A phenylalanine, set in a strand beside loops rich in methionine and proline, marked the binding site on the target, a lipid/polyisoprenoid-binding YceI-like protein from Pseudomonadota. The binder was a nanobody, numbered here sequentially along its chain. All structures and outcomes were computed, not measured.

Target: MAGFSGKWDMVTKSPMGAQSSTLDLQESGGSITGSTTSPMVGTLTLENGKASGRSATWTVKMTVPMPLTLDAQVTLDSDDTFAGTVKAGAFGSWPVTGKRAS

Starting nanobody: QVQLQESGGGLVQAGGSLRLSCAASGYISSNSLNGWYRQAPGKEREFVAAINRGGGAQYADSVKGRFTISRDNAKNTVYLQMNSLKPEDTAVYYCAAFEFGPKLKEYWGQGTQVTVSS

Computed backbone of the complex, before any changes:
């Protein structure tokens, strides 16, 4: 099973449109480590990444433009796609999708 | 072009209250954030509070329970109600707006001085 390791193109669907980022994930022993990168905030390291079965969670702490904890929860639809949500503190939760990058 | 103008700063005794206003001209998309930041002499600018168009609000730990951010969409204005002020709240307060897209767009006001005397 391919799991979450590798590079992904992630899209967060906000009310105004899609926001794109990339993920570079490493899954080992039920843990997920790695980073997320967007043009808006640069590269941020994942924290508390966990995988169980075909699902994963992780946290990203933004500091720019403000301190904000982003909590992701996703599930693999296939070896190369996932779907889920990102909670942005008090600002709400939005759907996300991911597609493995070539 | 978006422009932001703060008002409501001044001198106040410790324990007192002030209400800051941030009037915006121009249009920012609905999936944007408004915020307040502050900078004391010799320190880096720090986050104080932020609010989205739906009213969800985040606060720095140092101001939770004392400060309230709010907005009036009809007036295109964001407020910061500051209660139980302490001398350590003394700073220049800046309002900001953040518009999310391929790049983050930042808009900043000129700042308003808040001085809290003991």
């Amino acid at each position: 099973m391919a799991g979450f390791s590798g590079k992904w193109d992630m899209v967060t669907k906000s009310p105004m449109g899609a926001q794109s980022s990339t993920l570079d994930l490493q899954e080992s022993g039920g843990s997920i480590t790695g980073s997320t990168t967007s043009p808006m905030v640069g590269t941020l390291t994942l924290e508390n990444g966990k995988a169980s079965g075909r699902s994963a969670t992780w946290t990203v702490k933004m500091t720019v433009p403000m301190p904000l904890t982003l909590d992701a929860q996703v599930t693999l639809d296939s070896d190369d796609t996932f779907a889920g949500t990102v909670k942005a503190g008090a600002f709400g939760s939005w759907p996300v999708t991911g597609k493995r990058a070539s | 072009q978006v422009q932001l103008q703060e008002s409501g700063g001044g001198l106040v005794q410790a324990g007192g209250s002030l209400r800051l206003s941030c009037a915006a001209s121009g249009y920012i998309s609905s999936n944007s954030l408004n915020g307040w930041y502050r900078q004391a002499p010799g320190k880096e600018r720090e986050f104080v509070a932020a609010i989205n168009r739906g009213g969800g609000a985040q606060y720095a730990d140092s101001v939770k329970g004392r400060f309230t951010i709010s907005r009036d969409n009809a007036k295109n204005t964001v407020y910061l109600q500051m209660n139980s002020l302490k001398p350590e709240d003394t700073a220049v307060y800046y309002c900001a707006a953040f518009e999310f897209g391929p790049k983050l767009k930042e808009y900043w006001g000129q700042g308003t001085q808040v001085t809290v005397s003991s």

## Trial 1: CDR2

G56N+A57S was computed to bind about as well as the starting design, which was retained. Binder Gly56 and Ala57 had only grazed target Ala90 and Phe91. Asn56 reached Phe91 without evident benefit, while Ser57 remained peripheral.

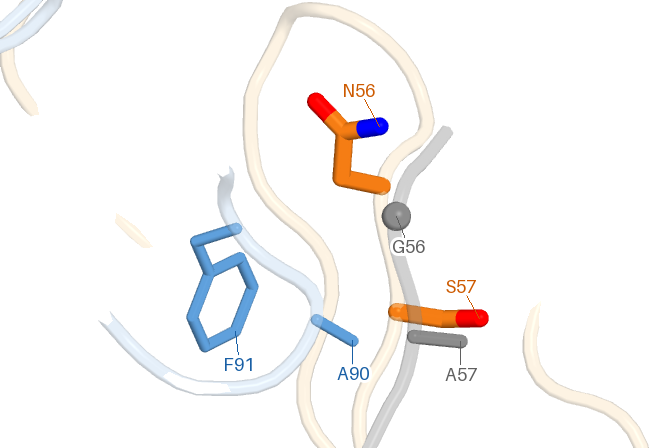
G56N+A57S beside target Ala90 and Phe91, with old side chains gray, new ones orange and target residues blue. Dashes in these pictures mark polar contacts in a single prediction; the text follows the consensus of the predictions, so the two can differ.

## Trial 2: CDR2 and CDR3

With I51Y+F98N, predicted binding was far looser, and no reliable complex emerged. Binder Ile51 had scarcely met target Phe91, whereas Phe98 had rested against target Pro65 and Met66. A small polar amide probably could not replace that ring, although Tyr51 may also have interfered.

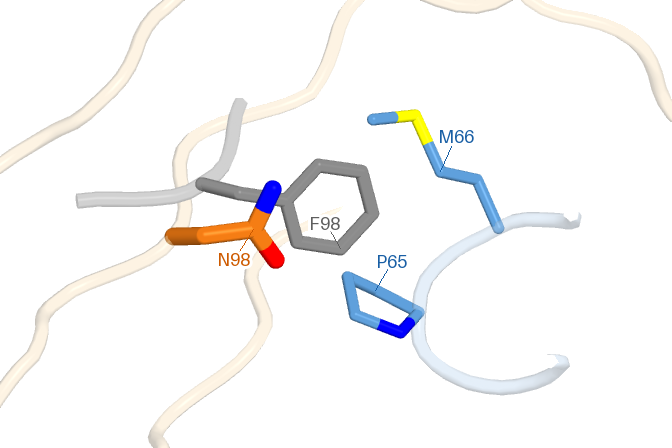
F98N with target Pro65 and Met66.

## Trial 3: CDR1 and CDR3

The computed verdict on L33E+P102A was a large loss, with no dependable binding orientation. Binder Pro102 had only brushed target Pro39 and Met40, but Leu33 had lain against target Met66 and Phe91. Burying a carboxylate between such nonpolar groups was likely costly.

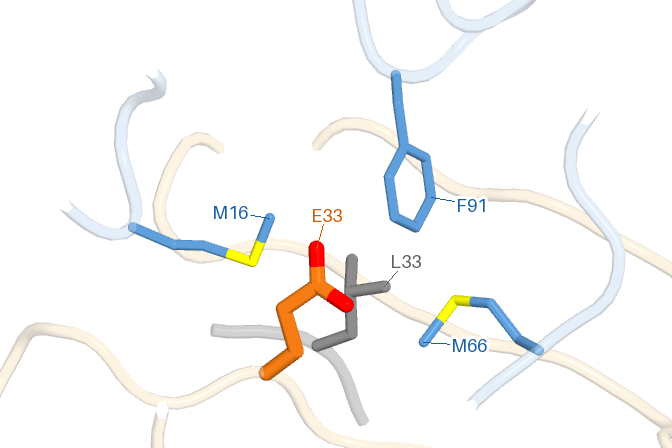
L33E with target Met16, Met66 and Phe91.

## Trial 4: CDR1 and CDR2

L33E+G56D made the nanobody a far looser predicted partner, again without a trustworthy pose. Asp56 added charge near target Ala90 and Phe91. The recurrence implicated the shared Glu33, though it was never tested alone.

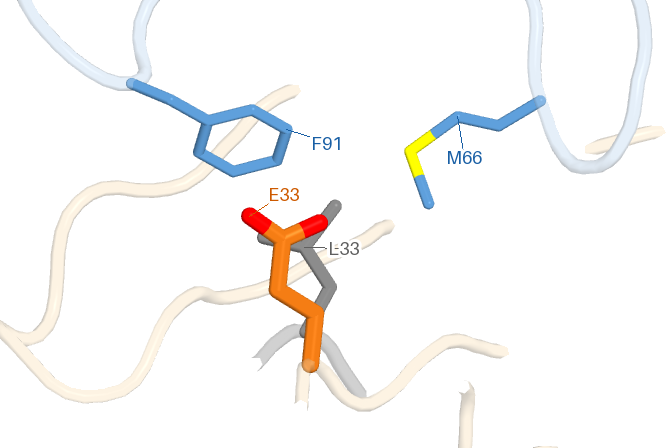
L33E with target Met66 and Phe91.

## Trial 5: CDR2

Following G56Y+Q58M, modelled binding was far worse, and the nanobody could not be placed with confidence. Binder Gln58 had touched target Phe91 and hydrogen-bonded to the backbone of target Ala90. Methionine lacked that polar tip, and Tyr56 may have crowded the same region.

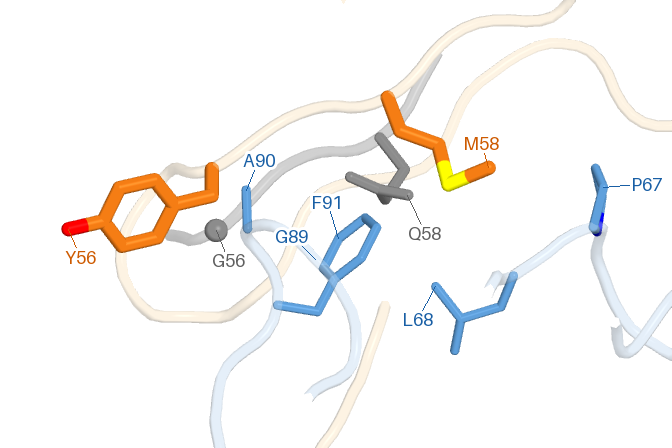
G56Y+Q58M with target Pro67, Leu68, Gly89, Ala90 and Phe91.

## Trial 6: CDR3

Introducing F98Y+L104I lowered predicted affinity. Binder Tyr98 kept target Pro65 but lost Met66, while Ile104 kept target Met40 but lost Pro65. An added hydroxyl and a shifted branch point apparently loosened the nonpolar fit, in unknown proportions.

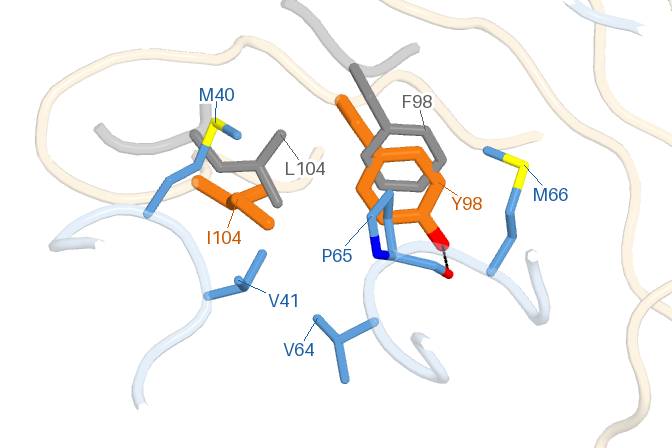
F98Y+L104I with target Met40, Val41, Val64, Pro65 and Met66.

## Trial 7: CDR2 and CDR3

Weaker binding was computed for A57D+L104M. Binder Asp57 stayed at the margin of target Ala90 and Phe91, and Met104 preserved leucine's contacts with target Met40 and Pro65. The contacts did not explain the decline.

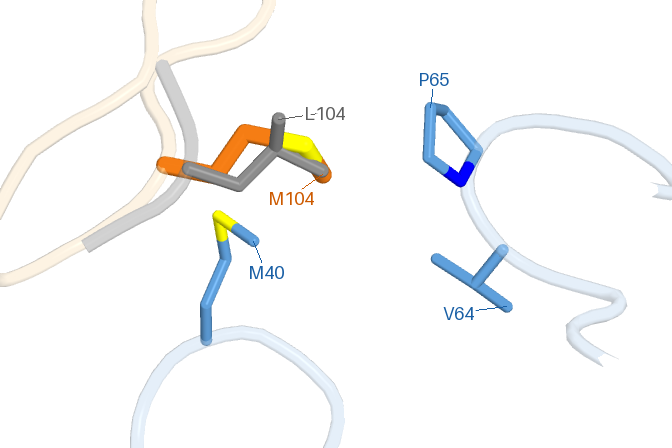
L104M with target Met40, Val64 and Pro65.

## Trial 8: CDR1 and CDR2

N31E+Q58E was predicted to bind more tightly and became the best design so far. Binder Glu31, like asparagine, touched target Met16. Glu58 retained target Phe91 and the hydrogen bond to Ala90, and added contacts with target Leu68 and Ala90. That closer fit plausibly helped, although neither substitution was isolated.

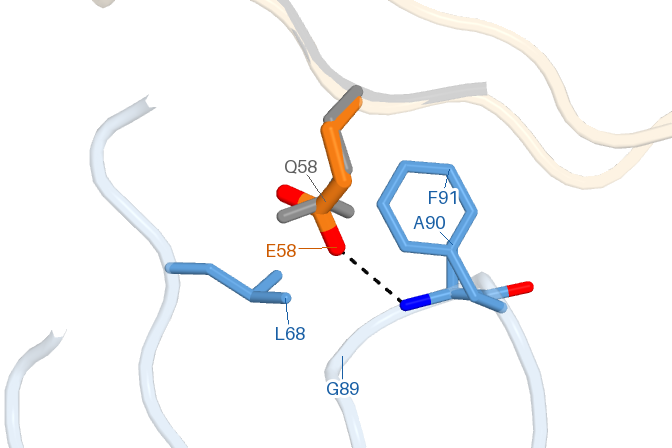
Q58E with target Leu68, Gly89, Ala90 and Phe91.

## Trial 9: CDR1 and CDR3

L33Y+F98Y brought a large predicted loss against the new best. Binder Leu33 had by now spanned target Met16, Met66 and Phe91, but Tyr33 kept only Phe91. Tyr98 again held target Pro65 without Met66. Both phenolic rings thus gave up Met66, suggesting a poor fit around that methionine.

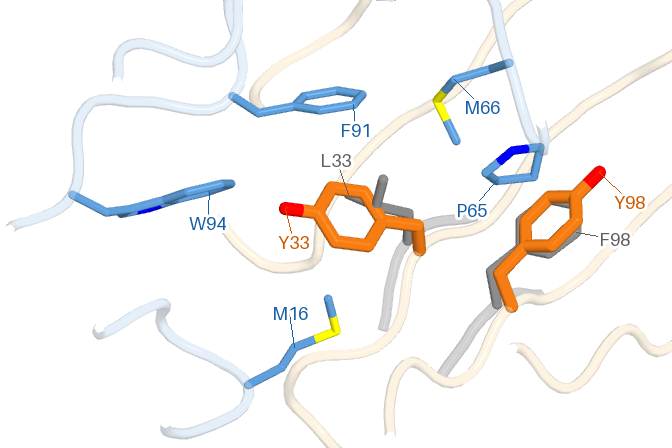
L33Y+F98Y with target Met16, Pro65, Met66, Phe91 and Trp94.

## Trial 10: CDR2 and CDR3

With A50K+G101A, the target was expected to find a far looser partner, and no convincing arrangement appeared. Binder Ala50 had sat against target Met66, where a long, charged lysine probably lacked room. Replacing Gly101, near target Gln19, may also have restricted the binder's loop.

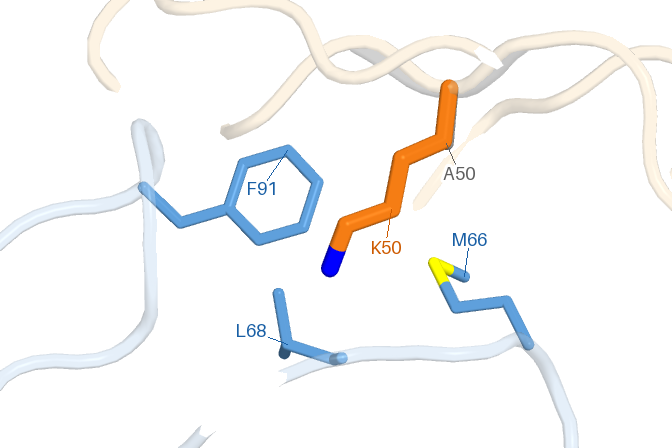
A50K, laid onto the earlier design's pose, with target Met66, Leu68 and Phe91.

## Trial 11: CDR1

Following S32A+L33I, modelled binding improved, and both substitutions were kept. Binder Ala32 remained marginal to target Met16, while Ile33 held target Met66 and Phe91 but released Met16. Binder Ser29 and Glu99 took up Met16, and Phe100 left it while gaining a backbone hydrogen bond to target Ser14. The benefit may have come from this wider rearrangement.

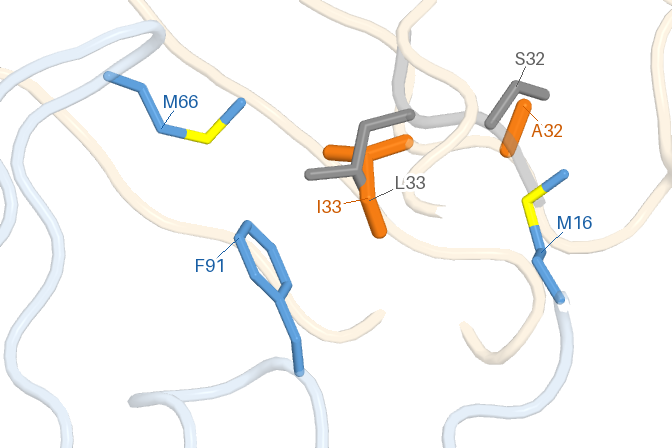
S32A+L33I with target Met16, Met66 and Phe91.

## Trial 12: CDR2 and CDR3

Introducing I51A+F100R sharply lowered predicted affinity. Binder Ala51, like isoleucine, merely skimmed target Phe91. Phe100 had covered target Met40, Pro65 and Met66 and made backbone hydrogen bonds to target Ser14 and Gln19. Arg100 touched only target Met16, which binder Ser29 lost. The charged chain seemed ill suited to the ring's nonpolar seat.

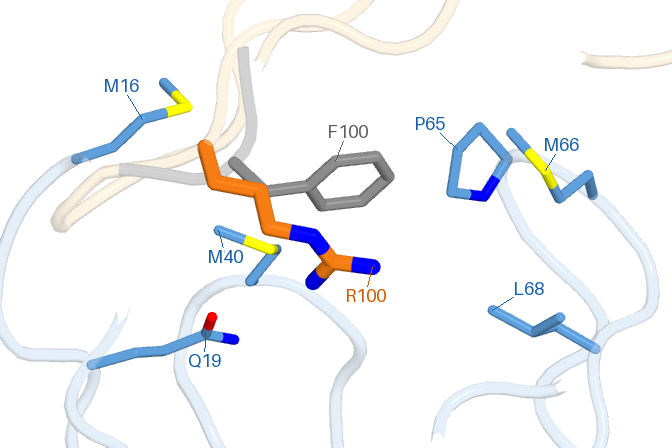
F100R with target Met16, Gln19, Met40, Pro65, Met66 and Leu68.

## Trial 13: CDR2

Much weaker binding was computed for G56K+E58G. Binder Gly58 surrendered target Leu68 and Ala90, including the hydrogen bond, and hardly reached Phe91. New contacts from binder Lys56 to target Ala90 and from Pro102 to target Gly17 apparently could not replace the missing side chain.

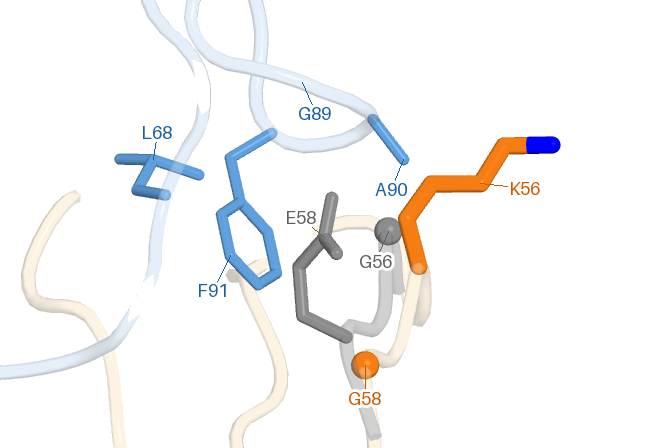
G56K+E58G with target Leu68, Gly89, Ala90 and Phe91.

## Trial 14: CDR2 and CDR3

N52F+F100N was predicted to bind far more loosely, in a shifted pose. Binder Phe52 touched target Pro15, Met16, Phe91 and Trp94 but forfeited asparagine's hydrogen bond to the Phe91 backbone. Asn100 exchanged the ring's interactions for contact and a hydrogen bond with target Met16. Binder Ile33 lost Phe91 and Phe98 lost target Met66, so the new contacts seemingly came at the core's expense.

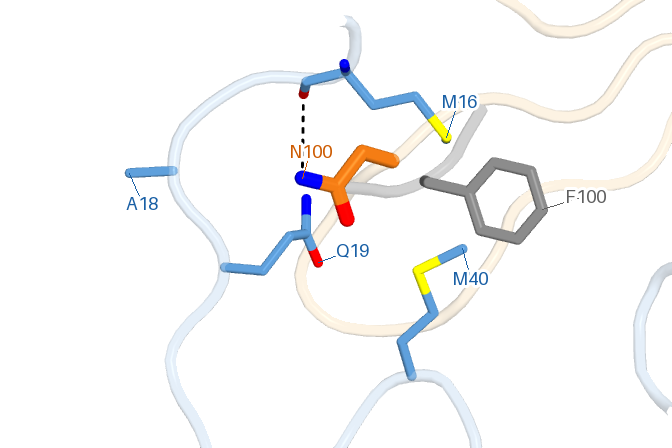
F100N, with the old binder laid onto the new pose, beside target Met16, Ala18, Gln19 and Met40.

## Trial 15: CDR1

The computed verdict on S29H+N34K was a gain, and both were carried forward. Binder His29 offered target Met16 a ring in place of serine's small side chain, while Lys34, like asparagine, had no steady target contact. Binder Phe100 regained Met16 as Glu99 lost it, and Pro102 met target Gly17. Either substitution might have resettled CDR3.

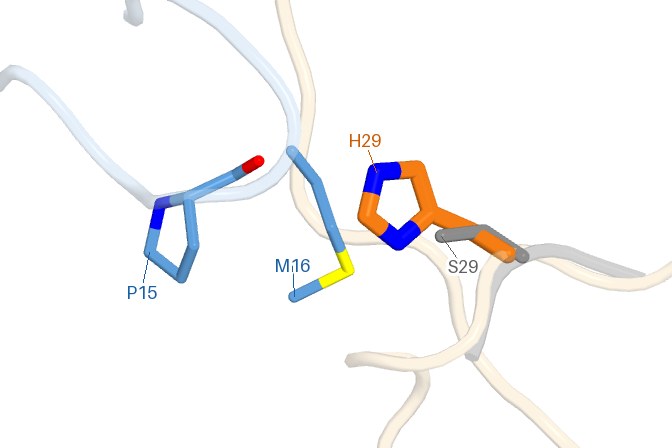
S29H with target Pro15 and Met16.

## Trial 16: CDR2

I51L+E58W made a far looser predicted partner than the best design so far. Binder Leu51 lost a faint contact with target Phe91. Trp58 kept Phe91 and hydrogen-bonded to the target Pro67 backbone, but lost Leu68 and Ala90. Although binder Asn52 gained a hydrogen bond to the Ala90 backbone, the bulky indole probably fitted less well than glutamate.

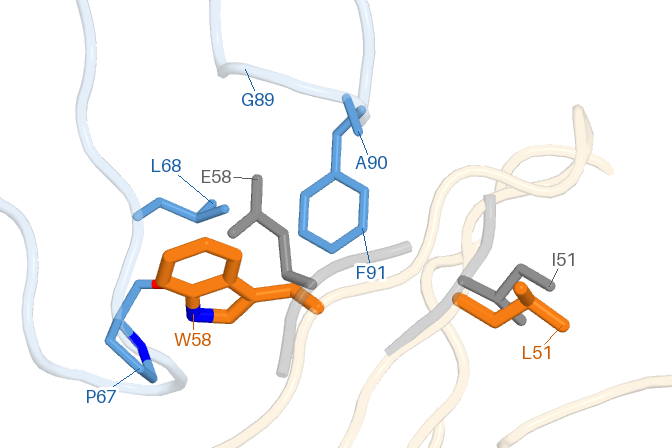
I51L+E58W with target Pro67, Leu68, Gly89, Ala90 and Phe91.

## What the predictions favored

The overall best design, from trial 15, carried S29H+N31E+S32A+L33I+N34K+Q58E. It was predicted to bind far better than the starting nanobody, with a confidently modelled interface.

Final nanobody: QVQLQESGGGLVQAGGSLRLSCAASGYIHSEAIKGWYRQAPGKEREFVAAINRGGGAEYADSVKGRFTISRDNAKNTVYLQMNSLKPEDTAVYYCAAFEFGPKLKEYWGQGTQVTVSS

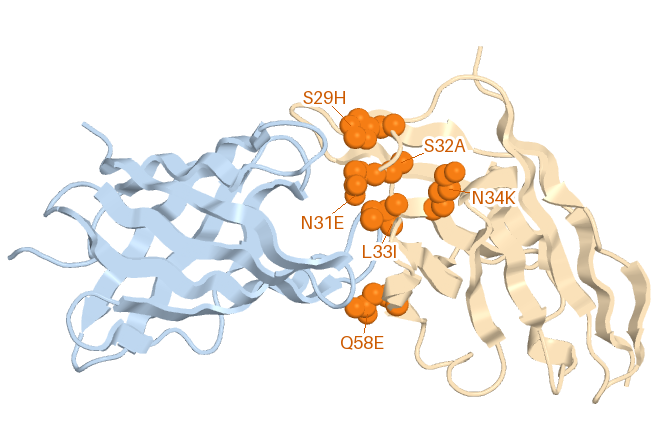
The final complex, with the target pale blue, the binder pale orange and side chains differing from the start as orange spheres.

The predictions favored a close nonpolar fit over target Met40, Pro65, Met66 and Phe91. The binder supplied it with aliphatic Ile33 and Leu104, small Ala50, and aromatic Phe98 and Phe100, alongside the unvaried framework residue Phe47.

Polar groups suited places where they could reach the target's backbone: binder Tyr37 at Pro65, Asn52 at Phe91 and Glu58 at Ala90. Binder His29 and Glu31 lay against target Met16 at the CDR1 edge.

The predictions disfavored designs with charge at binder position 33, 50 or 100, tyrosine at 33 or 98, asparagine at 98 or 100, replacements for Asn52 or Leu104, or methionine, glycine or tryptophan at 58. Because substitutions came in pairs, these preferences remained inferences. Together they pointed to preserving the nonpolar core and its backbone hydrogen bonds while making modest changes in shape around them.